Side-chain replacements in an antibody Fv against a Streptomyces luciferase domain-containing protein

The target is a luciferase domain-containing protein from Streptomyces: MTLASRALAQLATWPDLRQSVPSCGLGQAVRSAQGEIAHFHSDRDVDLLLTDRAVRRFTKDFKGSGAIRVVPGSPWVTLRLDAASDVDLLLTLVSVALQARQSWPDPVGRAVSGCNDQRGAGFVKADHGDHFRDRP

The starting Fv, with heavy (HC) and light (LC) chains each numbered sequentially: VH: QVQLVQSGAEVKKPGASVKVSCKASGYTFTSYSIHWVRQAPGQGLEWMGRIYFSLGWDKYAPRLQDRVTMTRDTSTSTVYMELSSLRSEDTAVYYCARSAVFDDEPLYVWGQGTTVTVSS VL: DVVMTQSPLSLPVTLGQPASISCKSSQSVVDDDGDTYLNWFQQRPGQSPRRLIYKASNRASGVPDRFSGSGSGTDFTLKISRVEAEDVGVYYCMQDGDESDTFGQGTRLEIK

Computed backbone of the complex, before any changes:
């Protein structure tokens, strides 16, 4: 079982979440009643949708983790799954994203940008195996 | 309602280490951080650092970063602060305090304090 | 680190009279969202600190309305409209808008 598959299996037990086709068309999405939370683009790459304010508030902590890439101007962060502890981090961050949407929602009418993978802005794959990505 | 209960008073010799615990009692749904603040006798409050409980991410005051370590045990809802290479000027009351991660209300609950005395 | 400077450091006040405590930060404590990361705490003799004010002007739950906070940018004020005997203690401002939190030196309020 891949790390992404393990994460998806655990998220499937959460009553407020459903799995679906991502809006970007690539991989697997996880969503709440309020919209998409995560796009799993490969066995190792996950885009997580927070809010603008949550990304700004946690930017330094995210950059310090080493597993999370912050993209300037994006409410999405990109998580690399390289170890079992990264699955635990992912599950915690999904909970953080749900709380951030409740506490620090983006302004009404703000268009949601495409995920980091769709924008070509996530992790640059260097050392850690295949990408599922079939983007240009 | 959340209460923070700290471990008991400690007497230590210079050069030793101390580890103080801070346990949350009561029920909580929200992500939170635990901060440590100390107060030397007759002095003001000094922020030592914080740890995000669920994430495990820590940040320390620059003056203390080489000597302080914060950890947590998620199964017991307990945070630990360890201060090494103790000196007499580390004699203080050590408080833990809680902030909600998504709340603009920092340090809204404080522990009772733990007296640490460093003497030869 | 952001340095927080309080004045006065000692404040004797007659019962029933107003009190005012100043806090200045070495740099702005306002973030890009317009939120002000300036807080006030009270420490009564022999007790743990308790929060009075957050975001410069919001009273914490259970804090009497005789306490108010104001200010912006780098200059902040805590006011007590009518000092009562239970208000004796040390008052601290604190900023949490930077990587490290920092406290002011404290202002000791005493009844003269």
């Amino acid at each position: 079982m891949t790390l992404a598959s393990r994460a998806l299996a655990q998220l499937a037990t959460w009553p407020d979440l459903r799995q679906s086709v991502p809006s970007c068309g690539l991989g697997q999405a996880v969503r709440s009643a309020q919209g998409e939370i995560a796009h799993f683009h490969s066995d190792r790459d996950v885009d997580l949708l927070l809010t603008d304010r949550a990304v700004r508030r946690f930017t330094k902590d995210f950059k310090g983790s080493g597993a999370i890439r912050v993209v300037p101007g994006s409410p999405w962060v990109t998580l690399r799954l390289d170890a079992a502890s990264d699955v635990d981090l992912l599950l915690t961050l999904v909970s953080v994203a749900l709380q951030a949407r409740q506490s620090w929602p983006d302004p009404v009418g703000r268009a949601v940008s495409g995920c980091n993978d769709q924008r070509g802005a996530g992790f640059v794959k260097a050392d850690h195996g295949d990408h599922f990505r079939d983007r240009p | 309602q959340v209460q923070l209960v700290q471990s008991g008073a400690e007497v230590k010799k210079p050069g030793a280490s101390v580890k103080v615990s801070c346990k949350a009692s009561g029920y909580t749904f929200t992500s939170y951080s635990i901060h440590w603040v100390r107060q030397a006798p007759g002095q003001g409050l000094e922020w030592m650092g914080r740890i995000y409980f669920s994430l495990g991410w820590d940040k320390y005051a620059p003056r203390l970063q080489d000597r302080v370590t914060m950890t947590r045990d998620t199964s017991t809802s307990t945070v630990y602060m360890e201060l090494s290479s103790l000196r007499s000027e580390d004699t203080a009351v050590y408080y833990c305090a809680r902030s909600a991660v998504f709340d603009d209300e920092p340090l809204y609950v404080w522990g009772q304090g733990t007296t640490v005395t460093v003497s030869s | 680190d952001v340095v927080m400077t309080q004045s006065p450091l000692s404040l004797p006040v007659t019962l029933g009279q107003p009190a005012s405590i100043s806090c200045k930060s070495s740099q702005s404590v306002v973030d890009d969202d317009g939120d002000t990361y300036l807080n006030w705490f009270q420490q009564r003799p022999g007790q743990s600190p308790r929060r009075l004010i957050y975001k410069a002007s919001n009273r914490a739950s259970g804090v009497p309305d005789r306490f108010s906070g104001s200010g912006s940018g780098t200059d902040f004020t805590l006011k007590i409209s009518r000092v009562e005997a239970e208000d004796v203690g040390v008052y601290y401002c604190m900023q949490d808008g930077d990587e490290s939190d920092t406290f002011g030196q404290g202002t000791r309020l005493e009844i003269k």

Every structure and effect described here is computed, and no binding has been measured.

1. HC Phe102Ser is predicted to be severely damaging. In the starting design, this CDR-H3 ring lies against target Phe58, Val96, Gln99, Ala100, Ser103 and Trp104. With serine, the Fv cannot be placed reliably on the target. A small hydroxyl side chain probably cannot cover this largely nonpolar patch.

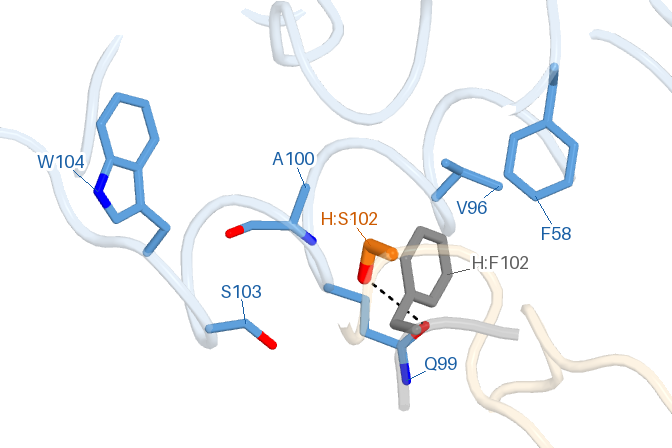
HC Phe102Ser, with the old side chain gray, the new one orange, and target Phe58, Val96, Gln99, Ala100, Ser103 and Trp104 blue. Dashes in these pictures mark polar contacts in a single prediction; the text follows the consensus of the predictions, so the two can differ.

2. With HC Leu55His + HC Phe102Met, predicted affinity decreases sharply. The CDR-H2 leucine originally rests on target Thr92, and the variant's contacts are uncertain. Histidine adds polarity, while methionine is hydrophobic but lacks a flat ring, so either could disturb the packing.

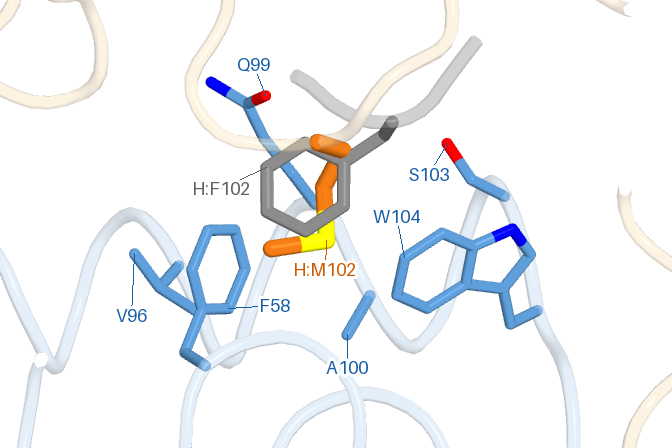
HC Phe102Met beside target Phe58, Val96, Ala100 and Trp104.

3. HC Asp104Ile + LC Asp33Ser gives a large predicted loss. HC Asp104 forms salt bridges with target Arg53 and Arg57, and LC Asp33 with target Arg56. No dependable complex emerges without them, which suggests that this arginine cluster needs at least one of the two carboxylates.

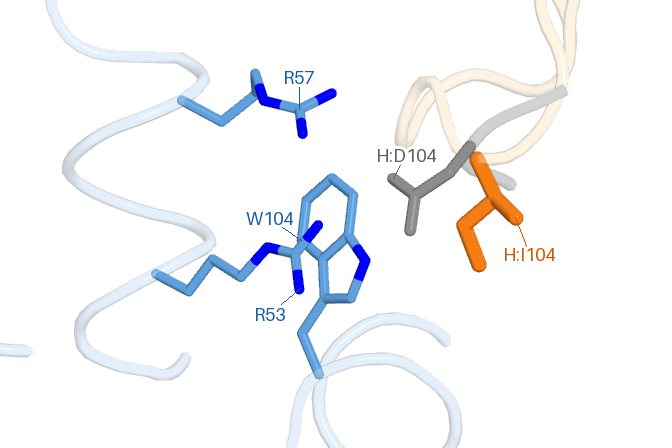
HC Asp104Ile, overlaid on the earlier pose, with target Arg53, Arg57 and Trp104.

4. HC Ser31Ala + HC Phe102Leu is inferior by the score. HC Ser31 hydrogen-bonds to target Gln99 through both backbone and side chain. Alanine lacks the hydroxyl, and leucine offers less surface than phenylalanine. Either deficit could matter, but the variant's position is too uncertain to tell.

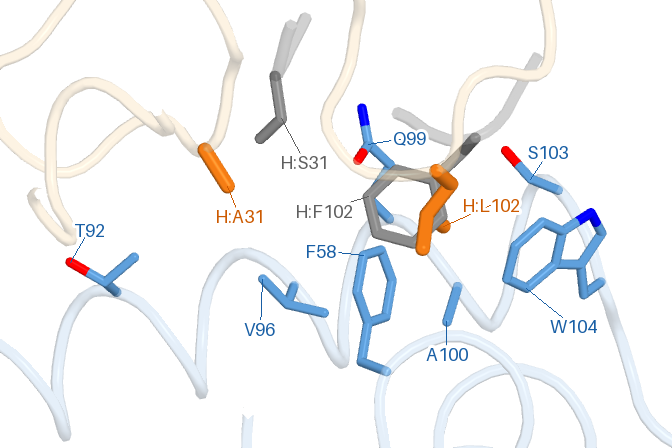
HC Ser31Ala + HC Phe102Leu near target Phe58, Val96, Gln99 and Trp104.

5. HC Leu55Thr + HC Phe102His is expected to reduce affinity greatly. The nonpolar side chains facing target Thr92 and the patch around target Phe58 both become polar, and no clear binding geometry remains. Keeping a ring at HC 102 is not enough in this pairing, perhaps because histidine is costlier to bury.

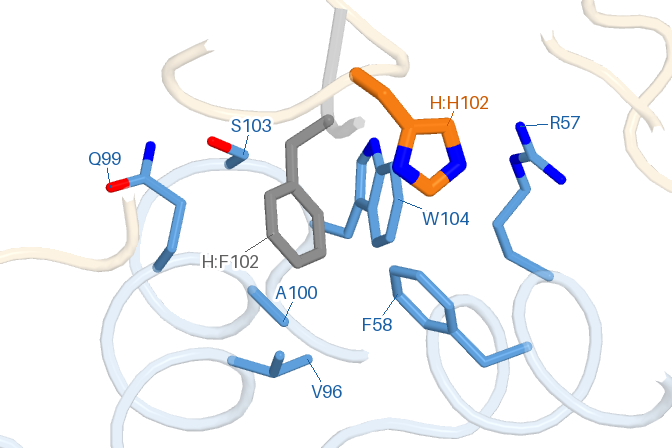
HC Phe102His among target Arg57, Phe58, Val96 and Trp104.

6. Predicted affinity decreases with HC Ser31Asn + HC Trp57His. The CDR-H2 tryptophan spreads across target Asp61, Phe62 and Ile68, a surface that histidine is probably too small to span. Asparagine may also upset the hydrogen bonds to target Gln99. The new contacts are unresolved, and the two effects cannot be separated.

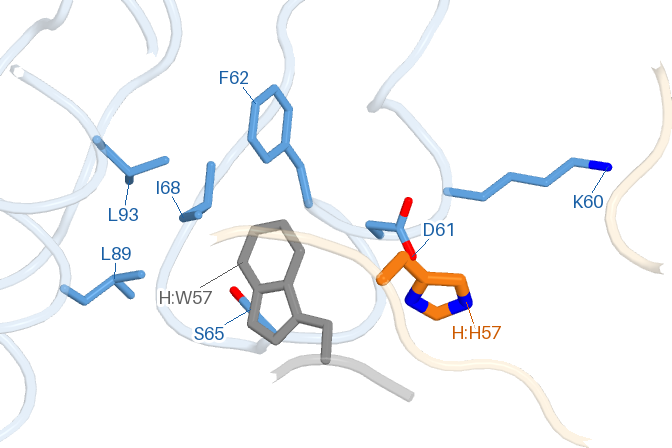
HC Trp57His, superimposed on the earlier pose, near target Asp61, Phe62, Ile68 and Leu89.

7. HC Leu55Ile brings a large predicted loss. Leucine contacts target Thr92, whereas its isomer yields no trustworthy complex. Since size and hydrophobicity hardly change, shape is the likely cause: branching next to the backbone may fit poorly against the target helix or strain the CDR loop.

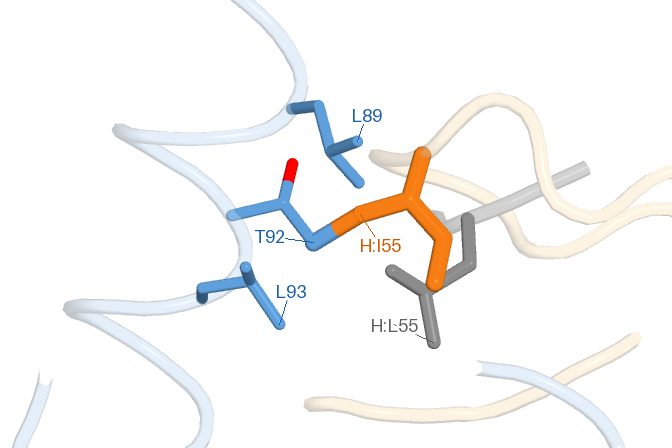
HC Leu55Ile facing target Leu89, Thr92 and Leu93.

8. HC Phe102Leu + LC Tyr37Ser is predicted to be damaging. The tyrosine only grazes target Arg53, while the phenylalanine is extensively packed, making its removal the likelier cause. That remains an inference, as neither replacement is isolated and the variant has no reliable placement.

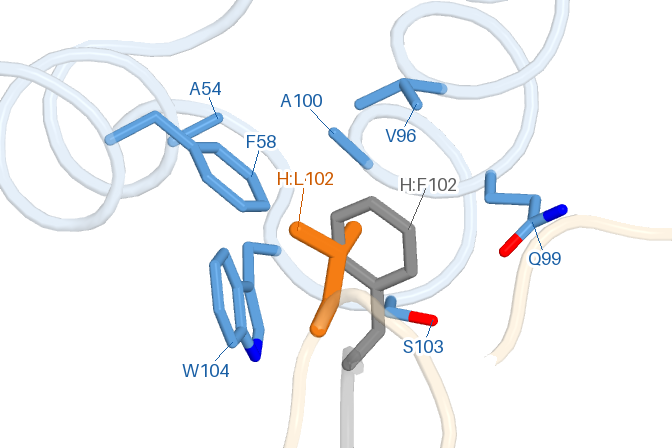
HC Phe102Leu with target Ala54, Phe58, Val96 and Trp104.

9. HC Asp58Thr brings a large predicted gain and becomes the working design. Neither residue at this CDR-H2 position keeps a steady contact with the target, so contacts do not explain the result. Threonine may help arrange the loop that carries HC Leu55 and HC Trp57.

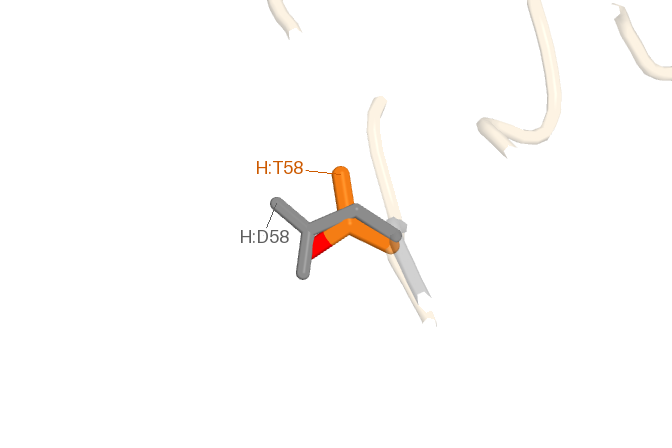
HC Asp58Thr, with no target residue near enough to be drawn.

10. HC Phe29Asn + LC Tyr37Glu is predicted to be advantageous, and both replacements are kept. Asparagine brushes target Gln99, where phenylalanine had no lasting contact. LC 37 lightly touches target Arg57 before and after, while LC Glu99 loses its packing against target Lys60. Added negative charge near the arginines could help, but these marginal contacts single out neither replacement.

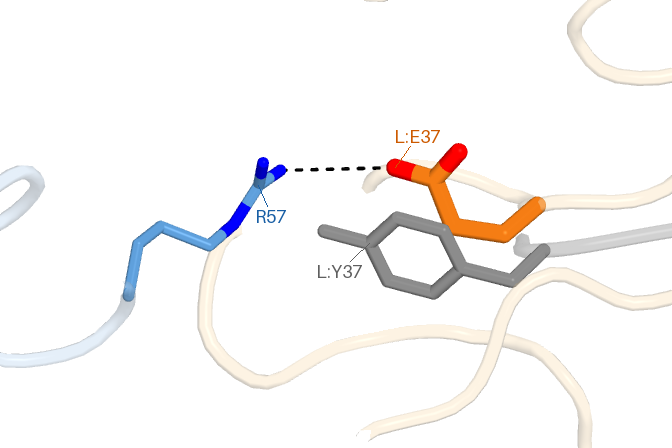
LC Tyr37Glu beside target Arg57.

11. HC Leu55Val + HC Phe102Glu is far inferior by the score. In the working design, the leucine meets target Thr92 and Leu93, and the phenylalanine supplements its packing with a backbone hydrogen bond to target Trp104. The variant cannot be positioned with confidence. Valine branches early, as isoleucine does, and glutamate would put charge into a nonpolar patch, so both are plausible liabilities.

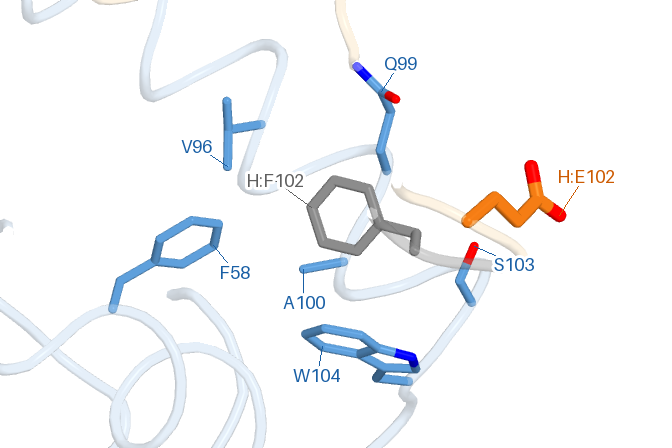
HC Phe102Glu, overlaid on the earlier pose, among target Phe58, Val96, Ala100 and Trp104.

12. With HC Ser31Glu + HC Asp104Glu, predicted affinity increases, and the pair joins the working design. HC Glu31 keeps only the backbone hydrogen bond to target Gln99. HC Glu104 retains the salt bridge to target Arg53 and loses that to Arg57, but now packs against and hydrogen-bonds to target Trp104. HC Leu55 also gains contact with target Val96. The longer reach at HC 104 may account for the gain, although it is not tested alone.

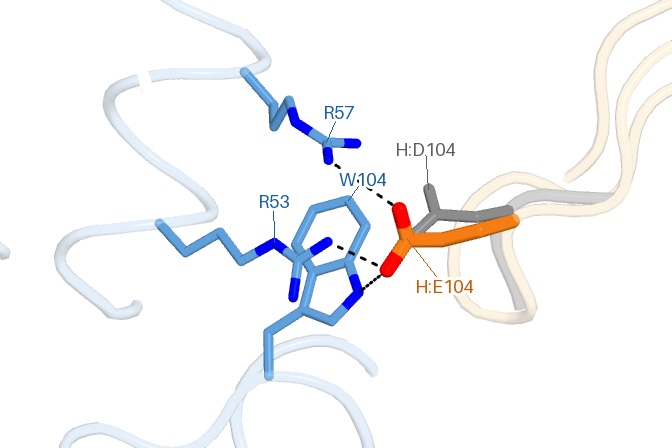
HC Asp104Glu with target Arg53, Arg57 and Trp104.

13. HC Thr30His + LC Asp98Glu leaves predicted affinity essentially unchanged and is not adopted. Either residue at HC 30 only skims target Gln99, and packing between LC 98 and target Lys60 loosens to a light touch. The first position seems peripheral, while the second may be tolerant because its charge is preserved.

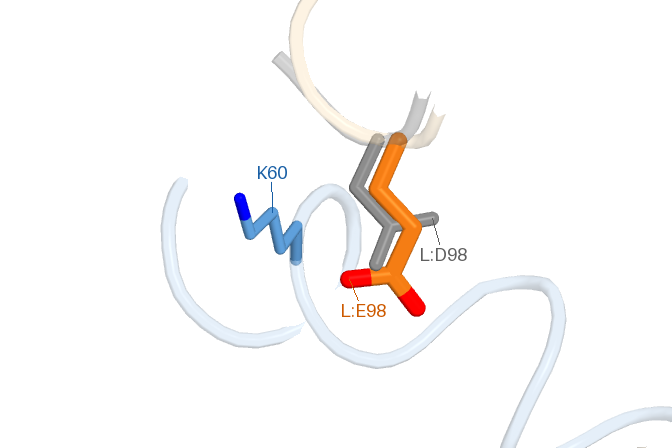
LC Asp98Glu next to target Lys60.

14. HC Ser54Asn + HC Leu55Lys is expected to reduce affinity severely. The serine scarcely reaches target Thr92, whereas the leucine sits against target Thr92, Leu93 and Val96. No credible arrangement is found for the variant. Burying lysine's charge there is the likelier difficulty, though asparagine may contribute.

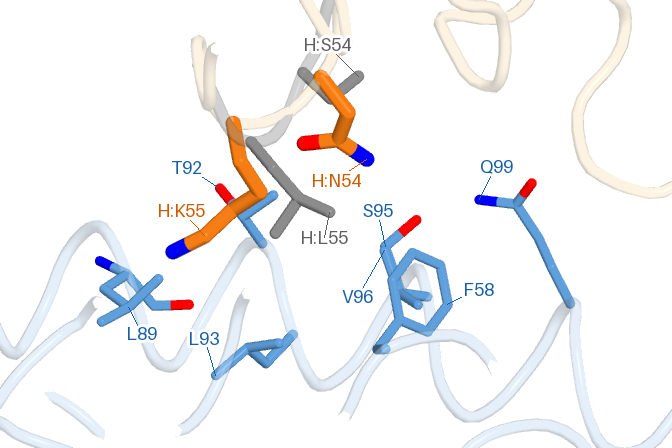
HC Ser54Asn + HC Leu55Lys, superimposed on the earlier pose, near target Thr92, Leu93 and Val96.

15. HC Arg50Asn is predicted to be tolerated, with no clear change, and the working design keeps arginine. The salt bridge to target Asp61 disappears. Meanwhile HC Asn29 gains a backbone hydrogen bond to target Gln99, HC Glu31 meets target Val96, and HC Trp57 exchanges target Ile68 for Phe58. These adjustments may offset the loss, or the bridge may contribute little.

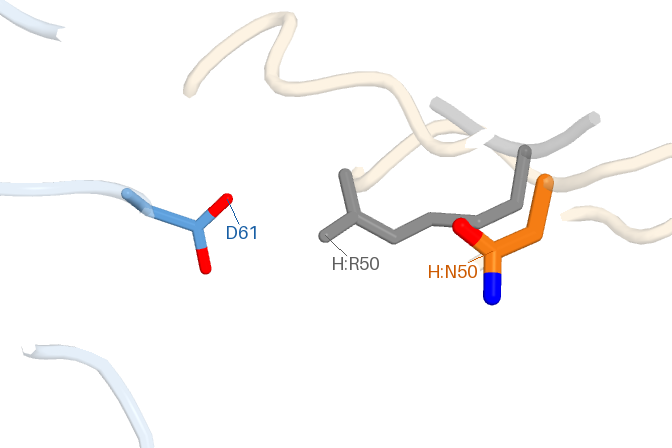
HC Arg50Asn beside target Asp61.

The best design is variant 12, which carries HC Phe29Asn + HC Ser31Glu + HC Asp58Thr + HC Asp104Glu + LC Tyr37Glu. It is far superior to the start by the score, and its interface is modelled with confidence.

Its sequence: VH: QVQLVQSGAEVKKPGASVKVSCKASGYTNTEYSIHWVRQAPGQGLEWMGRIYFSLGWTKYAPRLQDRVTMTRDTSTSTVYMELSSLRSEDTAVYYCARSAVFDEEPLYVWGQGTTVTVSS VL: DVVMTQSPLSLPVTLGQPASISCKSSQSVVDDDGDTELNWFQQRPGQSPRRLIYKASNRASGVPDRFSGSGSGTDFTLKISRVEAEDVGVYYCMQDGDESDTFGQGTRLEIK

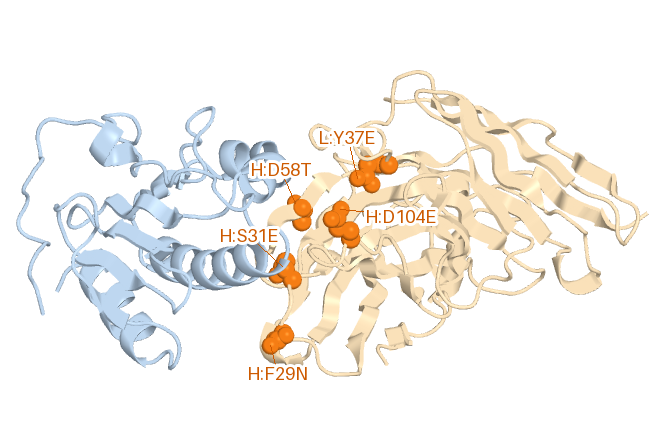
The whole final complex, with the target pale blue, the Fv pale orange, and side chains that differ from the start as orange spheres.

The predictions favor a closely fitted hydrophobic core. It comprises phenylalanine at HC 102 against target Phe58, Val96 and Trp104, leucine at HC 55 against target Thr92, Leu93 and Val96, and tryptophan at HC 57 against target Phe62, Ile68 and Leu89. Single replacements support the first two, while the third rests on a paired change. HC Tyr52 also contacts target Phe58 but is untested.

Around this core, the favored design sets acids against the target's basic residues: HC Glu104, LC Asp33 and LC Asp35 at the arginine cluster, and LC Asp98 and LC Glu99 at target Lys60. HC 31 holds target Gln99 through a backbone hydrogen bond, and the HC Arg50 salt bridge appears dispensable. Threonine is strongly preferred to aspartate at HC 58, despite making no steady contact. The predictions argue against shrinking the core aromatics, introducing polarity or charge into the core, placing a β-branched residue at HC 55, or removing the acids at HC 104 and LC 33 together.